The target was an SDR family oxidoreductase from Vagococcus fluvialis.

Target sequence: MNVLIIGSTGFIGKEVVKQLADKDINLPLLVRNKEKAKHLQKFNKSKIQLITGDLTLPNLGLSFKDKEIALSCNSIIHCGGPMDITLTKEDAKTAFLNGAKHVADLAKVIHKKME

Starting antibody Fv, with heavy (HC) and light (LC) chains each numbered sequentially: VH: QVQLPESGPRLVKPSETLSLTCSVSGESINSIIYSWTWIRQHPGKGLEWIGNIYYSGSTNYSPSLKTRLTISIDTSKNQFYLRLNSATAADTAVYYCARLNRYGSFGILVIGIKDVWGQGTTVTVSS VL: DIVMTQSPLSLPVTPGEPASISCRSSQSVGKIAGLNLLDWYLQKPGQSPQLLIYLASLRASGVPDRFSGSGSGTYFTLKISRVEAEDVGVYYCMQSSQGLYTFGQGTKVEIK

Computed backbone of the complex, before any changes:
Amino acid sequence: MNVLIIGSTGFIGKEVVKQLADKDINLPLLVRNKEKAKHLQKFNKSKIQLITGDLTLPNLGLSFKDKEIALSCNSIIHCGGPMDITLTKEDAKTAFLNGAKHVADLAKVIHKKME
Amino acid sequence: QVQLPESGPRLVKPSETLSLTCSVSGESINSIIYSWTWIRQHPGKGLEWIGNIYYSGSTNYSPSLKTRLTISIDTSKNQFYLRLNSATAADTAVYYCARLNRYGSFGILVIGIKDVWGQGTTVTVSS
Amino acid sequence: DIVMTQSPLSLPVTPGEPASISCRSSQSVGKIAGLNLLDWYLQKPGQSPQLLIYLASLRASGVPDRFSGSGSGTYFTLKISRVEAEDVGVYYCMQSSQGLYTFGQGTKVEIK
């Protein structure tokens, strides 16, 4: 079972990774910076895989290799929250809607592959 | 294969407690990504959400049933339960247990995980 | 309490024709990550309900492309582009807000 985790470095996301790490589940984590997220692999180095991306970009900004890892997942867990208060109200609304669209687009591709 | 059989008395007398068990097989009930849910369907009518419980023991109850309703979980038995006090004929229904995805404003958004429903059990409240 | 109102309540259809079901809520449904917490279920005769659409527009695993969902806020639509005989049953929308869930009253789809 392969589960893509979005928002893994946040408060709630770390807890999700910690609790799922002892399951028989492969956990690709979407992160902006692999070096800043390396500490998450301590929960289960053989199951946790870091892939570089950006929720605000089409295809999550994934490289070809990392996109194949994301598409191998049969589930997505988005742990993002309303904690990004540094954006203006209009910029925050735009970033939030774009991120939701990109996650939904990925889910549609994954669901078609499962058919 | 994950399965959620419902069990309990099929006939309940008025004023008594309606009690049902959902036995989870094929996976652990102890999961952050699921909610464990009770839903009922009155004869010839639509679906009614009763309430849910998370692995932590945290619950949400339908406002219309809240005063009579207890949902509980036993992770060691891999089961969760419904208790509805002071039963009346209006509680006659098919009762389903279900594993649903977890949702919430500050919570986890789960995508691509399939719901699992029990086959349903009919409970009749009659003297 | 949020009230979910479906229209129509009964929908006789001819195979191969499109069908459309609406769901209106008394107040905005819940959101997470900008996505509306509005699901669609189908209960086929003699069966438990099954998830068709979640988050207003995402098809559940194994659901055919002829099913699509749309809408936001208080008004949502389920469309079947070409109805098949296996699509008969009762369709329900379900909303979530603040941890509470509410079903619509159901739309019975029958082949005429």

All structures and binding outcomes described here were computed, and none was measured experimentally.

The first candidate combined HC Tyr55 to Leu, HC Phe106 to Trp, HC Ile108 to Asn and LC Ala33 to Val. Tyr55 had hydrogen-bonded to target Gln19, Phe106 and Ile108 had touched target Ile12, and Ala33 had rested on target Phe96. The candidate underperformed the starting design in silico and could not be placed reliably. Removing a hydroxyl and putting an amide beside a hydrophobic residue were both plausible costs.

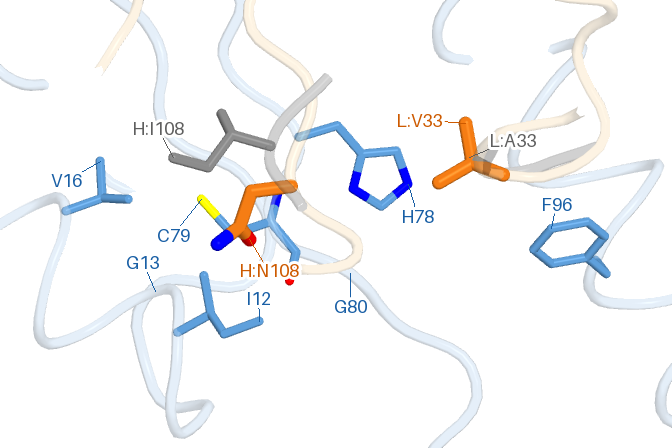
HC Ile108 to Asn and LC Ala33 to Val, overlaid on the earlier pose near target Ile12, Val16 and Phe96, with old side chains gray, new ones orange and the target blue. These views use one predicted model apiece and draw its polar contacts as dashes; the text goes by what most predictions agree on, which may be fewer bonds.

HC Leu109 to Phe altered a CDR-H3 residue that met target strand residue His78 through both packing and a backbone hydrogen bond. The modelled interface deteriorated, leaving the pose uncertain. A rigid ring may have been too bulky for this strand pairing.

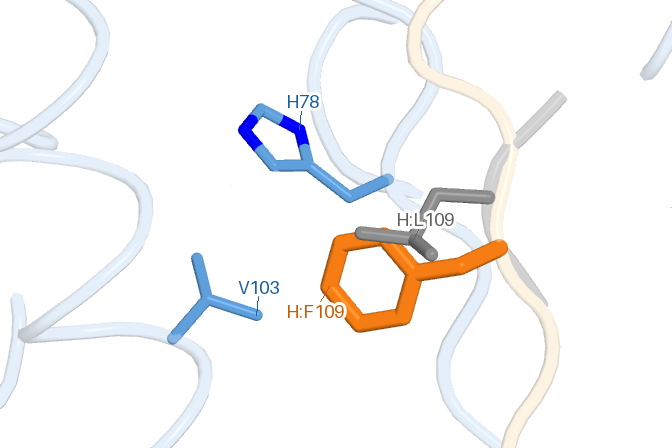
HC Leu109 to Phe beside target His78 and Val103.

HC Tyr55 to His was paired with LC Gly34 to Phe, replacing the hydrogen-bond partner of target Gln19 and a glycine that grazed target Phe96 and Ala100. The pair was inferior by the score, with no dependable pose. Histidine's shorter reach or crowding at the former glycine could have been responsible.

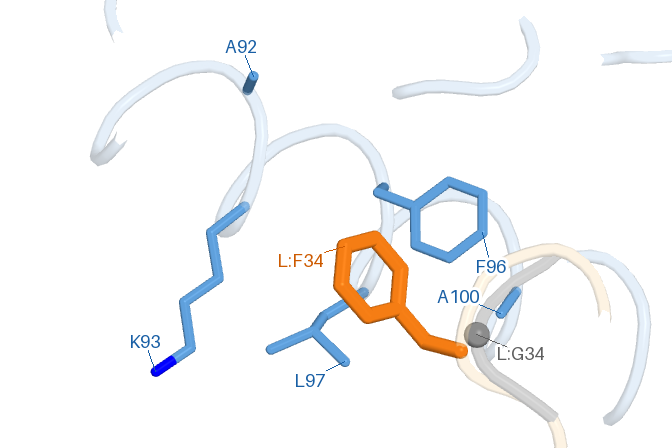
LC Gly34 to Phe, overlaid on the earlier pose near target Phe96 and Ala100.

Another candidate joined HC Asn30 to Ser, Phe106 to Trp and Ile108 to Phe. Asn30 had no stable contact, while the other two lay near target Ile12. Predicted binding was weaker, and no well-defined complex emerged to explain why.

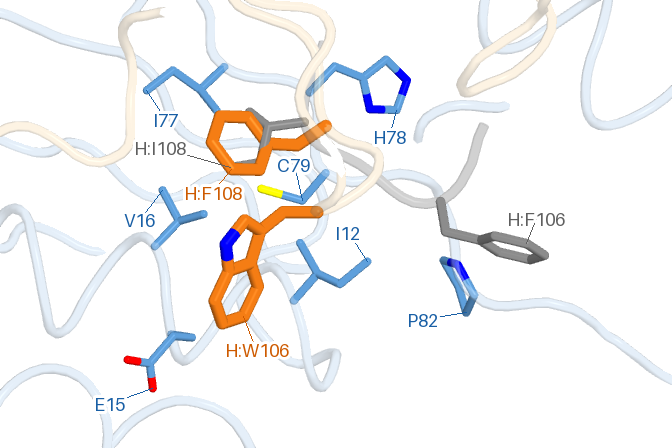
HC Ile108 to Phe and Phe106 to Trp near target Ile12, Val16 and Pro82.

HC Tyr55 to Trp, Phe106 to Gly and Ile111 to Val came together. Besides the residues facing target Gln19 and Ile12, this changed one that packed and paired backbones with target Ile76. The candidate underperformed in silico, its placement unresolved, so the starting sequence remained the working design. Two shortened side chains may have left too little nonpolar contact.

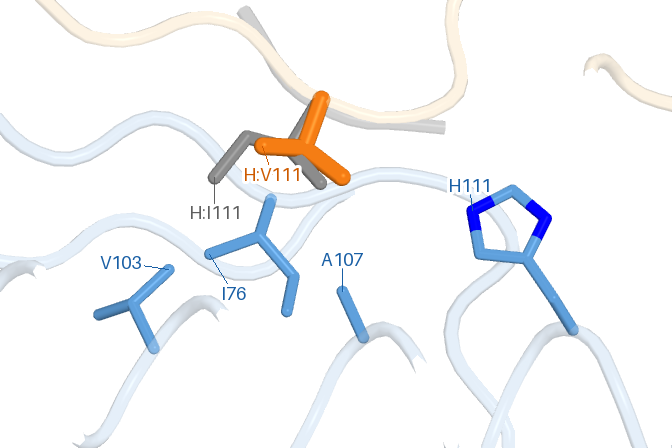
HC Ile111 to Val near target Ile76 and Ala107.

HC Gly107 to Gln added a side chain where CDR-H3 only brushed target His78 and Gly80. The modelled interface improved, and the substitution was kept. Gln107 packed against target Ile12 and formed a backbone hydrogen bond with Gly80. This probably extended the loop's hold along the strand, although HC Leu109 and Ile111 lost some packing.

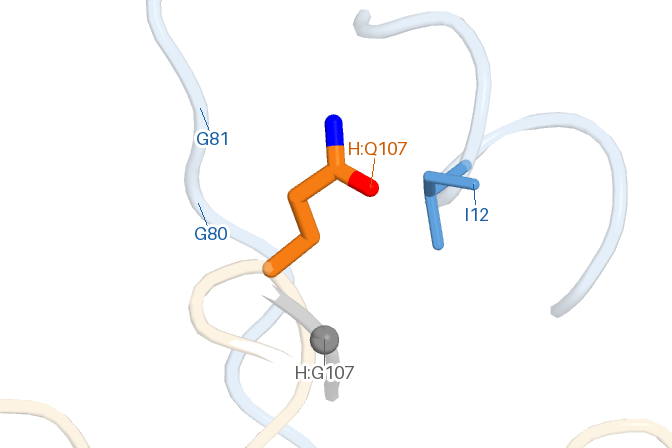
HC Gly107 to Gln near target Ile12 and Gly80, with the old binder overlaid on the new pose.

In CDR-H1, HC Ser31 to Met replaced a residue in faint contact with target Gln19. The candidate was predicted to bind more tightly and became the working design. Methionine lay against target Gln19 and Leu20, its flexible, nonpolar chain apparently covering helix surface beyond serine's reach.

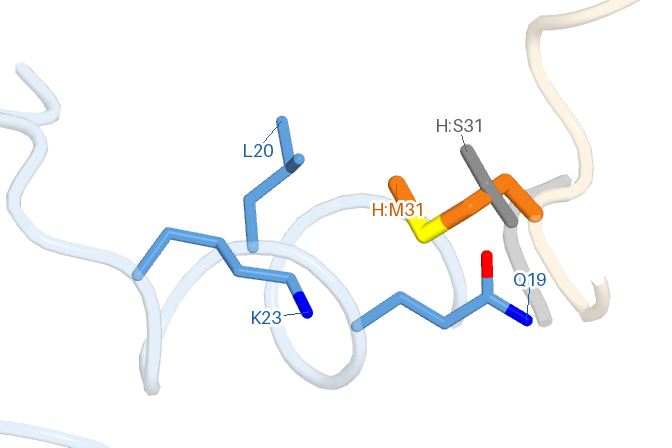
HC Ser31 to Met beside target Gln19, Leu20 and Lys23.

HC Ile113 to Tyr changed a side chain seated on target Ser75 and Ile77. The result was far inferior by the score. Tyrosine only skimmed Ser75 and lost Ile77, suggesting that this part of the strand suited a compact aliphatic group.

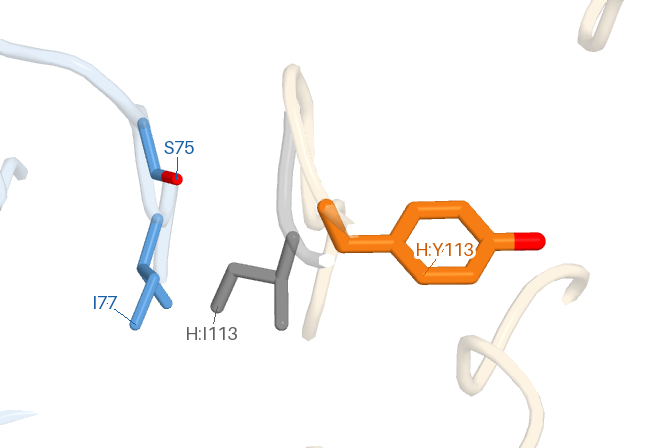
HC Ile113 to Tyr beside target Ser75 and Ile77.

HC Ile33 to Val, HC Leu109 to Val and LC Arg59 to Trp were tested together. Ile33 had touched target Val16 and Ile77, Leu109 had reached target Ala100, and Arg59 had formed a salt bridge with target Glu115. The modelled interface deteriorated sharply. The valines lost Ile77 and Ala100, and the backbone bond from HC Gly112 to target Ser75 disappeared. Tryptophan's new packing on target Lys108, His111 and Lys112 apparently could not offset these losses and the missing charge pair.

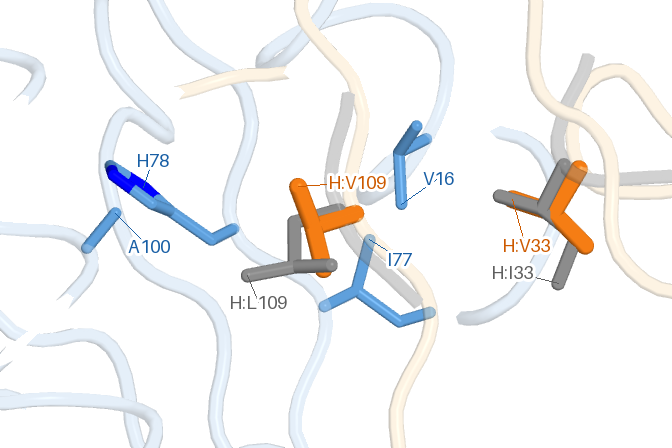
HC Leu109 to Val and Ile33 to Val near target Val16, Ile77 and Ala100.

HC Phe106 to Trp and LC Leu58 to Phe enlarged residues then resting on target Phe96 and Lys108, respectively. The pair outperformed the working design in silico and was carried forward. Trp106 met target Lys89, Ala92 and Lys93, while Phe58 spanned target Ala107, Lys108 and His111. Broad rings can cover the hydrocarbon stems of lysines, which may have helped at either site.

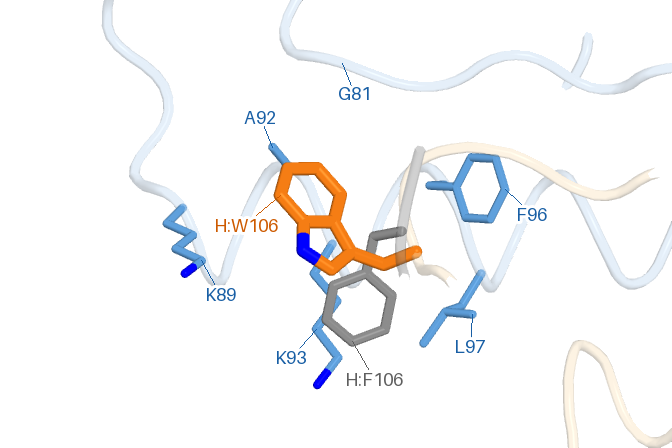
HC Phe106 to Trp near target Lys89, Ala92, Lys93 and Phe96.

The next candidate carried HC Gln107 to Tyr, HC Gly112 to Ser and LC Phe58 to Thr. The old residues had engaged target Ile12 and Gly80, Ser75, and the helix around Lys108, respectively. It was predicted to bind much more weakly and lacked a credible pose. Crowding along the strand or loss of aromatic cover on the helix could have contributed.

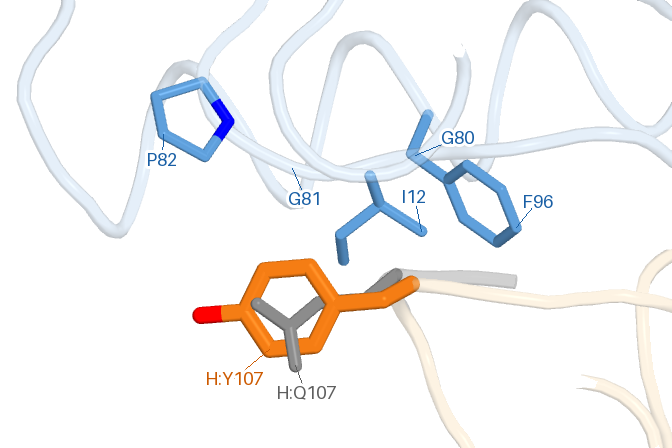
HC Gln107 to Tyr near target Ile12, Gly80 and Phe96.

HC Asn30 to Ser was then tried alone, at a position whose backbone now hydrogen-bonded to target Gln19. The modelled interface was essentially unchanged, and the working design stood. Serine preserved the bond, as expected of a main-chain interaction.

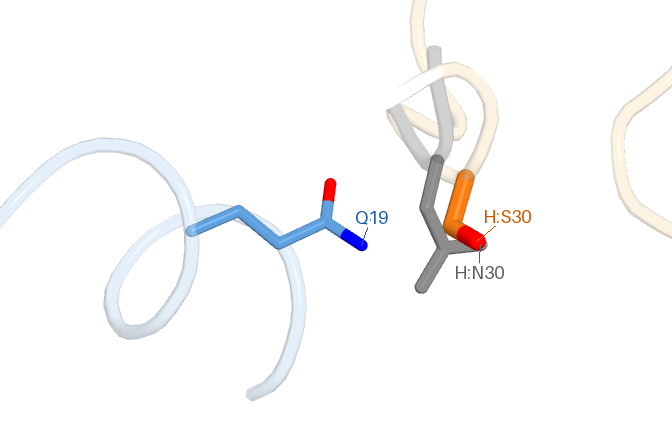
HC Asn30 to Ser beside target Gln19.

Within CDR-H3, HC Tyr103 to Arg, Ile108 to Phe and Val110 to Ile were combined. Tyr103 had no lasting contact, and the other two leaned on target Ile77. This candidate was superior by the score, and all three substitutions were retained. Arg103 stayed clear of the target and Ile110 touched it only lightly, but Phe108 reached target Ile12, Val16, Ile77 and Cys79. Filling this hydrophobic patch between helix and strand was a likely benefit, though not tested alone. Phe108 and Trp106 had earlier appeared together in a rejected candidate, so their value may have depended on the intervening substitutions.

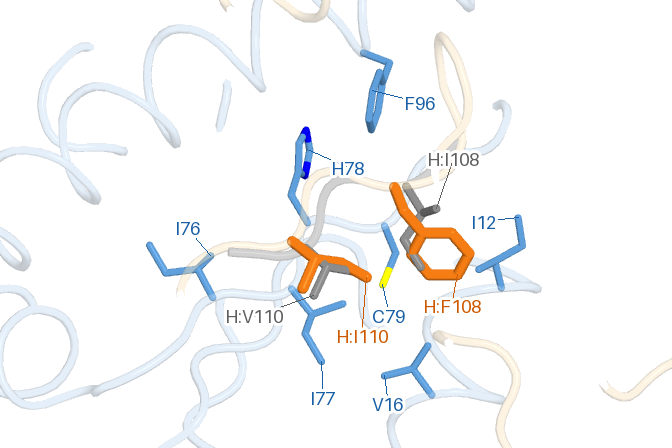
HC Ile108 to Phe and Val110 to Ile among target Ile12, Val16, Ile77 and Cys79.

HC Asn30 to Ser returned alongside HC Tyr54 to Leu, HC Gly104 to Ser and LC Ser57 to Leu. Of the old residues, only Asn30 had a steady contact, its backbone bond to target Gln19. The modelled interface improved, giving a new working design. Ser30 kept that bond, Leu54 made no stable contact, Ser104 grazed target Phe96, and Leu57 brushed target Lys108 and His111. LC Arg59 also regained a backbone hydrogen bond to His111. These small changes did not clearly explain the gain.

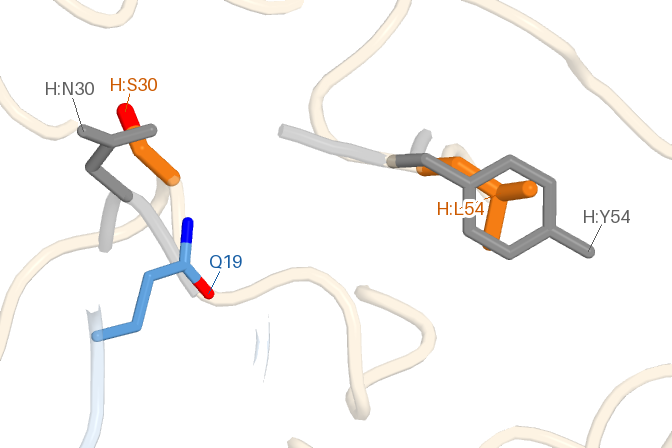
HC Asn30 to Ser and Tyr54 to Leu, with target Gln19.

HC Met31 to Trp enlarged the residue covering target Gln19 and Leu20. The candidate underperformed in silico. Tryptophan packed on Leu20 and Lys23 but no longer on Gln19, and HC Phe108 lost target Ile77. The rigid ring probably followed the helix less well than methionine.

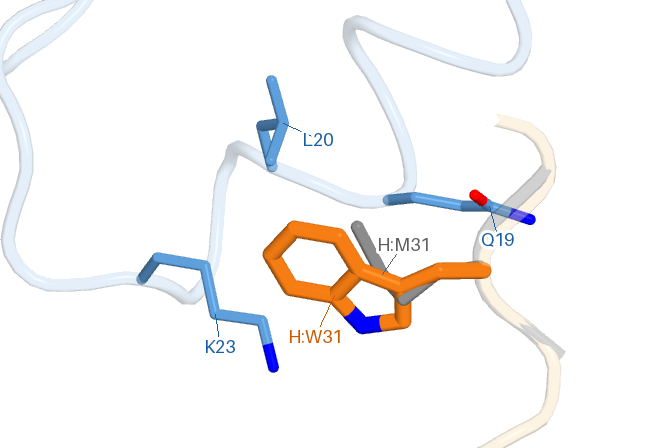
HC Met31 to Trp beside target Gln19, Leu20 and Lys23.

HC Gln107 to Pro accompanied HC Ile111 to Leu. Gln107 had packed on target Ile12, and Ile111 on target Ile76 and Ala107. Weaker binding was predicted. Both positions kept their backbone hydrogen bonds, but contact with Ile12 and Ala107 was lost, suggesting that side-chain shape mattered even with the pairing intact.

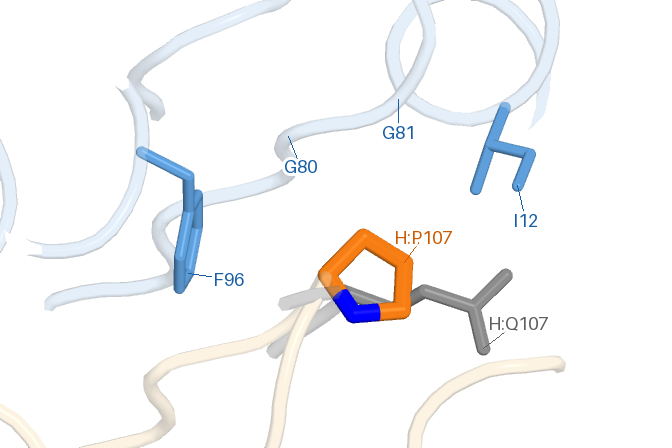
HC Gln107 to Pro near target Ile12 and Gly80.

HC Ile110 to Tyr and Ile111 to Val changed neighbors that, respectively, skimmed target Ile76 and Ile77 and packed on Ile76 and Ala107. The pair was markedly inferior by the score. Tyr110 settled on Ile77, but Val111 kept only its backbone bond, and HC Leu109 lost target Ala100. The shorter valine or displacement by tyrosine may have loosened the loop.

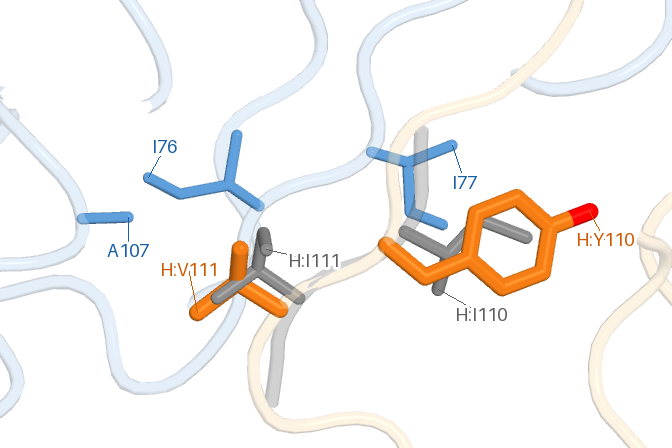
HC Ile111 to Val and Ile110 to Tyr near target Ile76, Ile77 and Ala107.

The best design carried HC Ser30, Met31, Leu54, Arg103, Ser104, Trp106, Gln107, Phe108 and Ile110, with LC Leu57 and Phe58. It had a confidently modelled interface and far outperformed the starting design in silico.

Final sequence: VH: QVQLPESGPRLVKPSETLSLTCSVSGESISMIIYSWTWIRQHPGKGLEWIGNILYSGSTNYSPSLKTRLTISIDTSKNQFYLRLNSATAADTAVYYCARLNRRSSWQFLIIGIKDVWGQGTTVTVSS VL: DIVMTQSPLSLPVTPGEPASISCRSSQSVGKIAGLNLLDWYLQKPGQSPQLLIYLALFRASGVPDRFSGSGSGTYFTLKISRVEAEDVGVYYCMQSSQGLYTFGQGTKVEIK

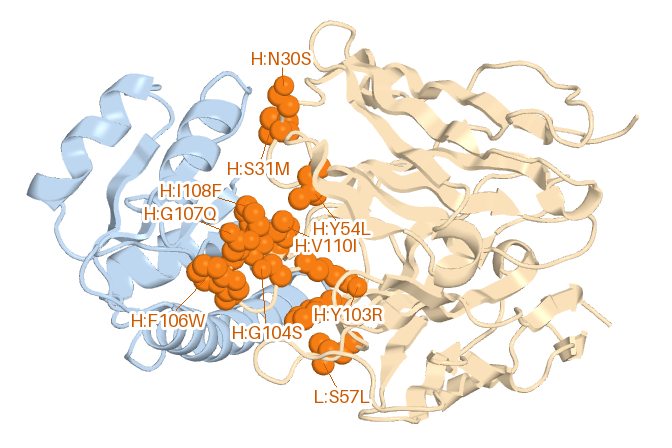
The final complex, with the target pale blue, the binder pale orange and side chains differing from the start as orange spheres.

Overall, the predictions favored a CDR-H3 running along target Ser75 to Gly80, held by backbone hydrogen bonds from HC Gln107, Leu109, Ile111 and Gly112. Around that pairing, they favored glutamine at HC 107 against target Ile12, medium-sized aliphatic residues at HC 109, 111 and 113, and, within combinations, Phe108 in the hydrophobic patch and Trp106 near target Lys93.

On one flank, the target helix bearing Val16, Gln19 and Leu20 was best matched by flexible HC Met31 with Ile32 and Ile33. On the other, the preferred design placed LC Phe58 over target Lys108 and His111 and LC Arg59 opposite Glu115. The predictions argued against Trp at HC 31, Phe at HC 109 and Tyr at HC 113. Less directly, they disfavored shortening the aliphatic contacts or giving up the salt bridge.